Q: The target is a transport-associated OB type 2 domain-containing protein from Yersiniaceae: MRDDIQFTLQPSSGAQSYGRGDTVRLTTANLRHEYQIDVSILFREGNVFHGSVIAAAPRLDIPLKAWEINPGEEVVFRKENIAKALPGAR

The starting design is a 90-residue minibinder: SKEELKKIVKEEVKKLKLDESDLFMIKSNLKQFLSVRGDSKEAQKQMFKNVANAIKFSPGGGELYDLFASLKDNPEKAFDFAEAFLKALQ

Predicted structure:
Amino acid sequence: MRDDIQFTLQPSSGAQSYGRGDTVRLTTANLRHEYQIDVSILFREGNVFHGSVIAAAPRLDIPLKAWEINPGEEVVFRKENIAKALPGAR
Amino acid sequence: SKEELKKIVKEEVKKLKLDESDLFMIKSNLKQFLSVRGDSKEAQKQMFKNVANAIKFSPGGGELYDLFASLKDNPEKAFDFAEAFLKALQ
């Protein structure tokens, strides 16, 4: 589990509610490179979500072996980090 | 044939309605998959799965996902598919 990764803040979605089984898009903020990731939500504890990375892509072309985050890893994030929900949410 | 595959992929890609973040996720994973063509079977399998996931969760990507997933055991055709897909997105 990666609780060391911070994500960018996104415009508020207001009343949008997310839970287990939803897939959401995030952008990393505190890694050497910027990554866009898609995450499947596993569970929520209050305002903190736990999710599994299903897809990742660095903003710059870097070799796969240098990627700092990969599909299969677990991450922790907040509602304010969610850029959008993906097809098949809920 | 390779030309028939190109035609099918080009027609299916026209049906996609991708925003900027969707396009980035797919293009980045396609480029990375093509870059591991000469690498280990493990790297190729990992990137095949990554591309499949990126397509699966893209709006309108179901037909392309089904086609790509069917090539799991045919790496040469999978690479041909990825080349045609990336070219169609340019």

Where do they meet?

A: The binder's second and third helices cover target strands bearing Ile37, Ile54 and Ala55 through Ala57, and reach nearby Leu64 and Trp67. Binder Asp19 and Asp22 form salt bridges with target Lys84, and Asp22 also pairs with target Arg25. All structures and binding outcomes here are computed, not measured.

Q: What do the binder swaps S21Q, D22W and Q32I do?

A: Computed binding goes down sharply, and the start remains the incumbent, the best design so far. In the second helix, Ser21 originally hydrogen-bonds to target Arg25 and Gln36, Asp22 supplies its salt bridges, and Gln32 rests on target Leu64 and Trp67. The variant cannot be placed reliably. Trading an acid for a bulky ring between positive charges is a plausible cause, though no swap is isolated.

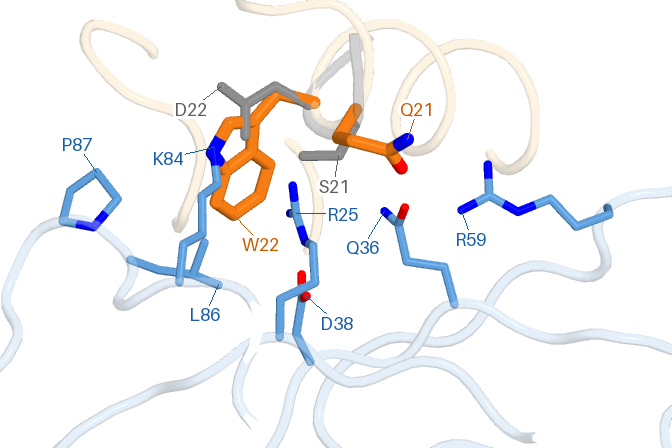
S21Q and D22W laid onto the earlier pose, with old side chains gray, new ones orange, and target residues including Arg25 and Lys84 blue. Each close-up shows one of several predicted models, with close polar atoms joined by dashes; the text follows the consensus of the predictions, so the two can differ.

Q: What about K17Q, M25T and K31R?

A: This variant underperforms in silico. Met25, in the second helix, lies against target Gln36, Ile37, Ala55 and Ala56, whereas threonine only hydrogen-bonds to Gln36. The lost nonpolar contact probably outweighs a new salt bridge from Arg31 to target Asp61. Loop position 17 makes no lasting contact either way.

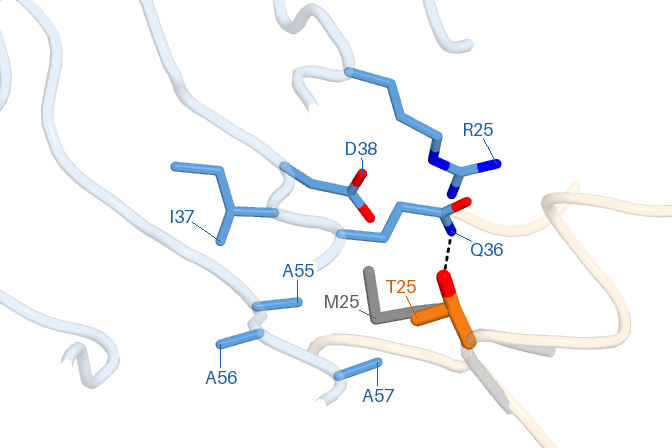
M25T beside target Gln36, Ile37, Ala55 and Ala56.

Q: And S21Q with M25W?

A: It underperforms badly in silico, with no dependable placement on the target. Both side chains grow, so crowding against the strands is possible, but there are no contacts to confirm it.

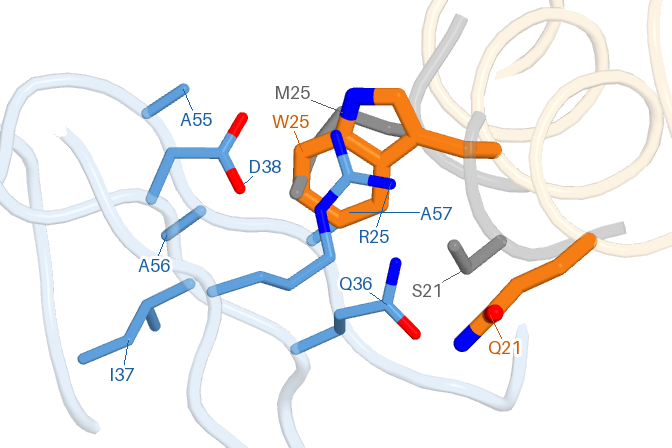
M25W and S21Q with target Arg25, Gln36 and Ile37.

Q: How do A43D and F57Y fare?

A: Computed binding goes up, making this the incumbent. Both sit in the third helix. Phe57 touches target Ile54, while tyrosine also reaches Thr23 and Ala89, keeping the aromatic ring and extending it with a hydroxyl. Asp43 meets target Leu64, where alanine has no regular contact, and binder Asp66 gains a salt bridge to target Arg90. The broader coverage may explain the gain, but the swaps share the credit.

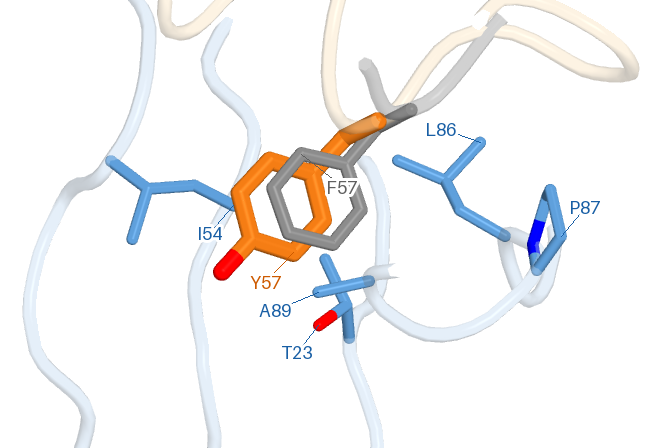
F57Y near target Thr23, Ile54 and Ala89.

Q: What happens with D19H, D22E and E63N?

A: Computed binding goes down steeply. In the loop, His19 only grazes target Lys84, losing the salt bridge. Glu22 still pairs with Lys84 but not target Arg25, suggesting that length matters as well as charge. Asn63, in the fourth helix, gives up a faint contact with target Arg90, and binder Asp66 loses its bridge there too.

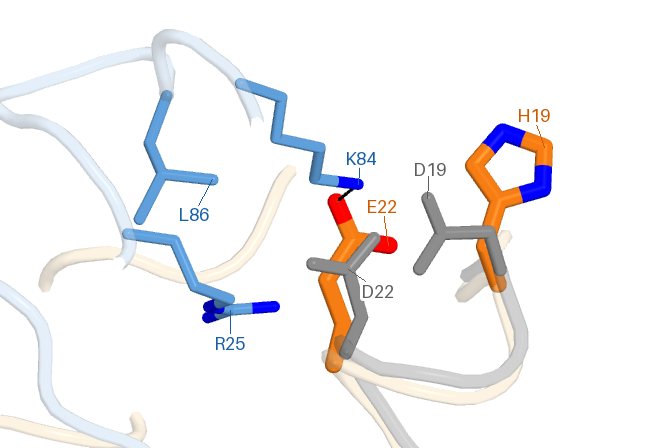
D22E and D19H near target Arg25 and Lys84.

Q: What about Q46M and G61A?

A: Computed binding is essentially unchanged, so neither is kept. Neither original residue has a consistent target contact. Met46 now reaches target Leu64 from the third helix, and loop residue Ala61 forms a backbone hydrogen bond with target Ala89. Losses elsewhere, including binder Pro59 against target Pro87, may offset these additions.

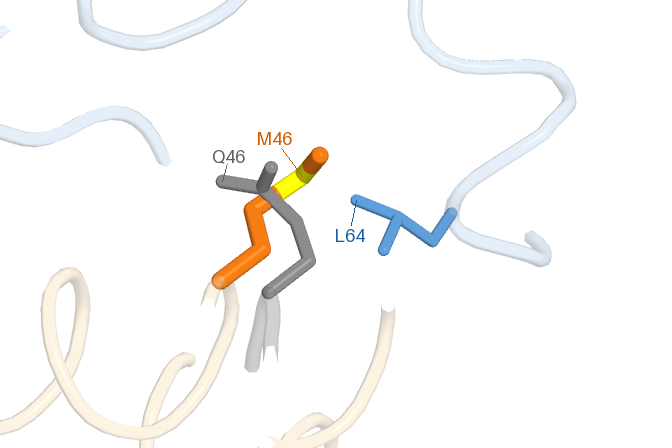
Q46M beside target Leu64.

Q: And N29A, S35G and S58T?

A: The variant outperforms the incumbent in silico and replaces it. Ala29 loses asparagine's hydrogen bond to the backbone of target Ala56, Gly35 stays out of contact, and loop residue Thr58 brushes target Gly88 and Ala89 instead of Pro87. Along the second helix, Met25 shifts from target Ala55 and Ala56 to Ala57, binder Ser28 joins it there, and Gln32 hydrogen-bonds to the backbone of target Ile62. A smaller residue at 29 may let the helix resettle, but the contacts give no clear explanation.

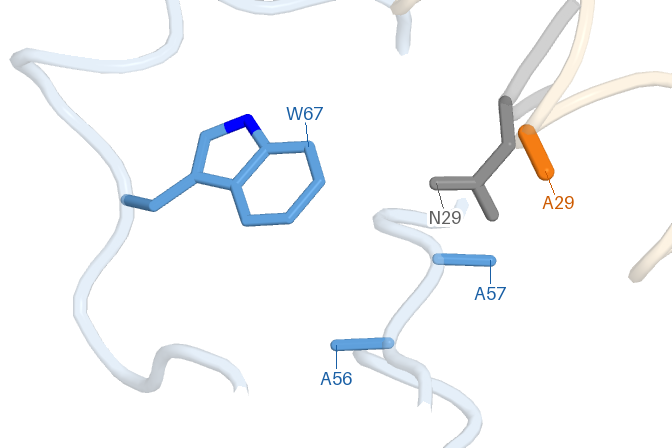
N29A near target Ala56, Ala57 and Trp67.

Q: How does M25A with Y57H compare?

A: It underperforms by a wide margin in silico. Alanine only skims target Arg25 and Gln36, giving up methionine's reach to Ile37 and Ala57. His57 keeps tyrosine's partners and adds a hydrogen bond to the backbone of target Pro87. That points toward the shortened side chain at 25, although third-helix contacts disappear too.

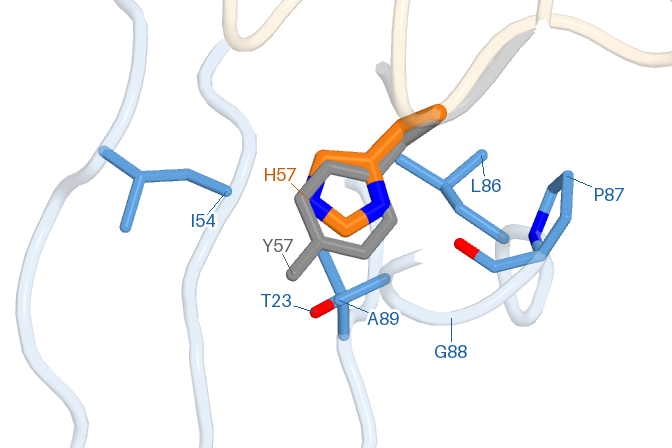
Y57H among target Thr23, Ile54, Leu86 and Pro87.

Q: What do F24D and N50Y do?

A: They send computed binding far down. Phe24, in the second helix, spreads over target Gln36, Ala57 and Arg59, while aspartate offers only a salt bridge to Arg59. In the third helix, Asn50 touches target Ala55 and hydrogen-bonds to the Ala56 backbone; tyrosine instead meets target Leu64, Trp67, Asn70 and Pro71. The new contacts apparently cannot replace a close fit along the strands.

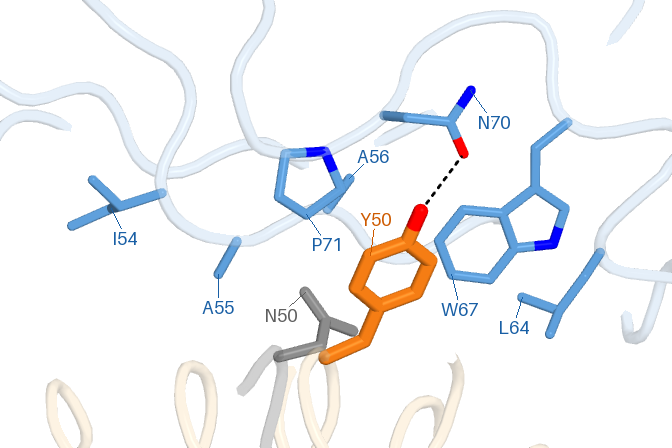
N50Y with target Ala56, Leu64, Trp67, Asn70 and Pro71.

Q: And N53F with D66E?

A: Computed binding goes down. Phe53, in the third helix, still touches target Ile54 but cannot make asparagine's hydrogen bond to its backbone. Glu66, in the fourth, loses the salt bridge to target Arg90 despite keeping the charge. Either loss could contribute.

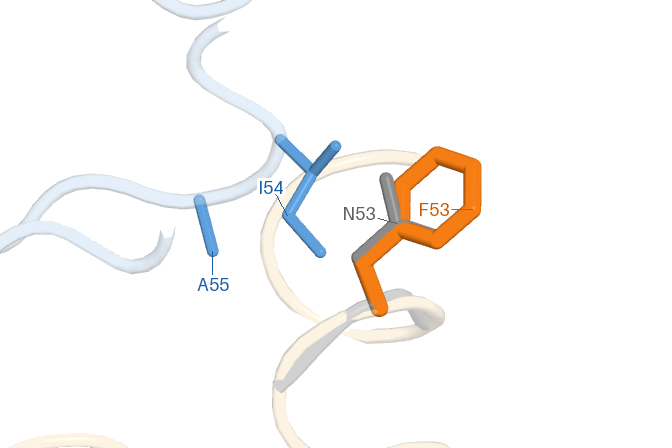
N53F beside target Ile54 and Ala55.

Q: What about K31R and D66H?

A: Computed binding holds level, and the incumbent stays. Lys31, in the second helix, scarcely reaches target Asp61, whereas arginine forms a salt bridge with it. His66 drops the bridge to target Arg90, so one charge pair may compensate for the other.

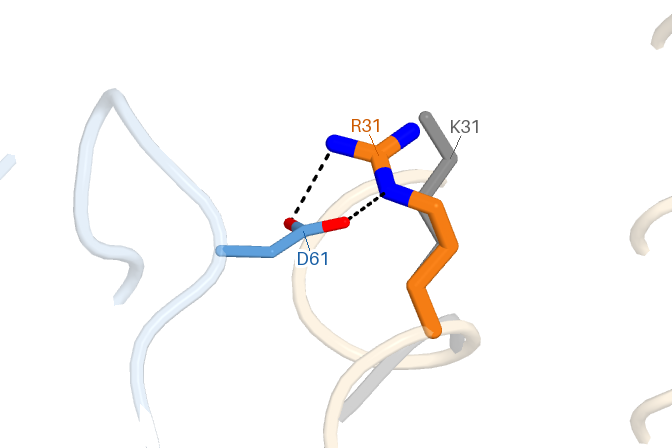
K31R beside target Asp61.

Q: How do M25N and Q46M fare together?

A: The pair underperforms heavily in silico. Asn25 hydrogen-bonds to target Asp38 but abandons Gln36, Ile37 and Ala57. Met46 stays on target Leu64, exchanging glutamine's hydrogen bond to target Asn70 for contact with Pro71. Given the earlier neutral variant containing Q46M, the polar residue at 25 is the likelier cause.

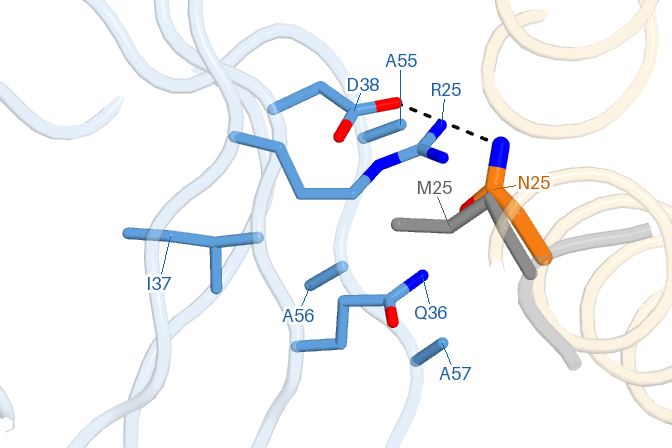
M25N near target Gln36, Ile37, Asp38 and Ala57.

Q: What do Q46M and G61A do on the present incumbent?

A: Here computed binding goes up, and both swaps are carried forward. Met46 keeps contact with target Leu64 without the hydrogen bond to Asn70, and Ala61 loses glycine's slight touch on target Ala89. Methionine may suit the nonpolar leucine, but the contacts do not really explain the gain. The same pair is neutral before N29A, S35G and S58T, so its effect seems to depend on the surrounding sequence.

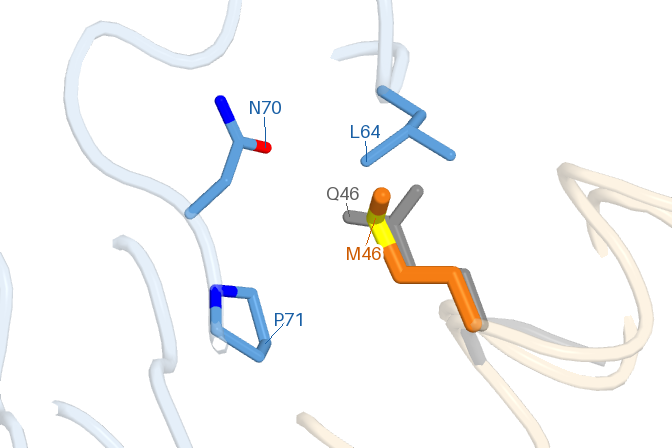
Q46M with target Leu64, Asn70 and Pro71.

Q: And M47I with D66V?

A: This variant underperforms in silico. Ile47, in the third helix, meets target Leu64 and Trp67 just as methionine does. Val66 cannot pair with target Arg90, which also loses its hydrogen bond to the backbone of binder Gly62. Those uncompensated losses may be responsible, though isoleucine's branched shape could also matter.

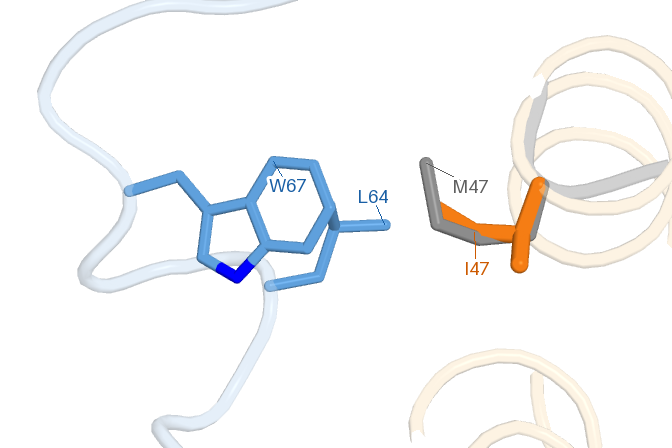
M47I beside target Leu64 and Trp67.

Q: What happens with F24Y and M25T?

A: Computed binding goes down. Tyr24 keeps phenylalanine's contacts, adds target Pro58 and hydrogen-bonds to the backbone of target Arg59. Thr25 hydrogen-bonds to target Arg25 and Gln36 but leaves Ile37 and Ala57. Extra hydrogen bonds seem a poor substitute for methionine's nonpolar reach.

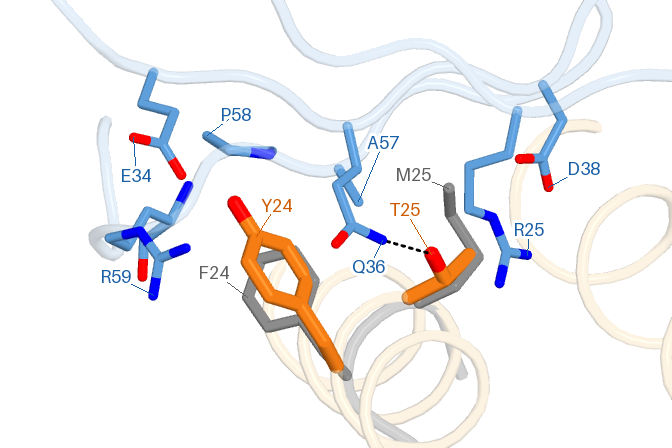
F24Y and M25T near target Arg25, Gln36, Pro58 and Arg59.

Q: What about D19Q and M25N?

A: The variant underperforms severely in silico. Gln19 reduces the salt bridge with target Lys84 to a hydrogen bond, and Asn25 again trades methionine's contacts for a hydrogen bond to target Asp38. Both the lost charge and the lost nonpolar surface plausibly contribute.

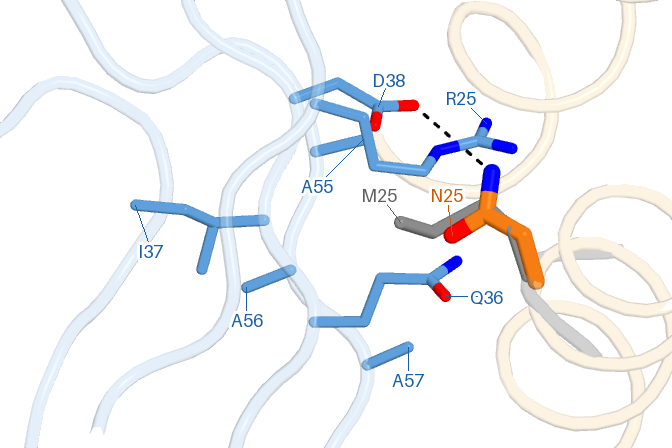
M25N with target Gln36, Ile37, Asp38 and Ala57.

Q: Which design comes out best overall?

A: The one carrying N29A, S35G, A43D, Q46M, F57Y, S58T and G61A. It far outperforms the start in silico, and its interface is confidently predicted.

Its sequence is: SKEELKKIVKEEVKKLKLDESDLFMIKSALKQFLGVRGDSKEDQKMMFKNVANAIKYTPGAGELYDLFASLKDNPEKAFDFAEAFLKALQ

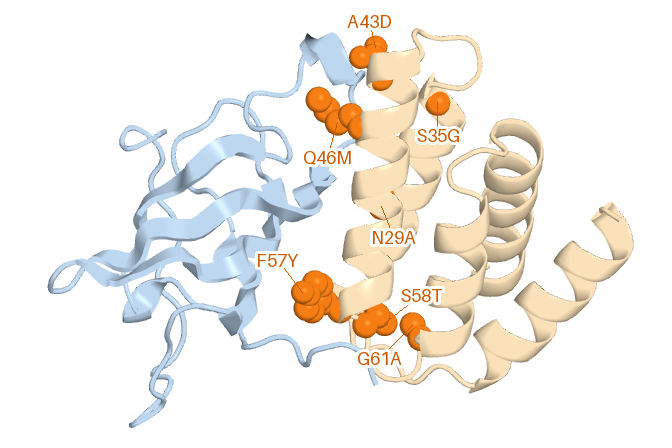
The final complex, with the target pale blue, the binder pale orange and side chains that differ from the start as orange spheres.

Q: What does this target want from a binder?

A: The predictions favor nonpolar coverage of the strands, flanked by short acids, though each preference is inferred from grouped swaps. On the binder's second helix, that means an aromatic ring at 24 and methionine at 25, lying over target Gln36 and Ala57, with a small hydrogen-bonding serine at 21. On the third, it means Tyr57 against target Ile54, Met46 and Met47 around target Leu64, and Asn50 and Asn53 bonding to the target backbone. Binder Asp19 and Asp22 suit the positive patch of target Lys84 and Arg25, while Asp66 pairs with target Arg90 but appears more replaceable.

The predictions disfavor shortening Met25, making it polar or swapping it for tryptophan, as well as removing the charge at 19 or lengthening the acid at 22. They also argue against putting large rings in place of the asparagines at 50 and 53, and against buying a new polar contact at the cost of an existing nonpolar fit.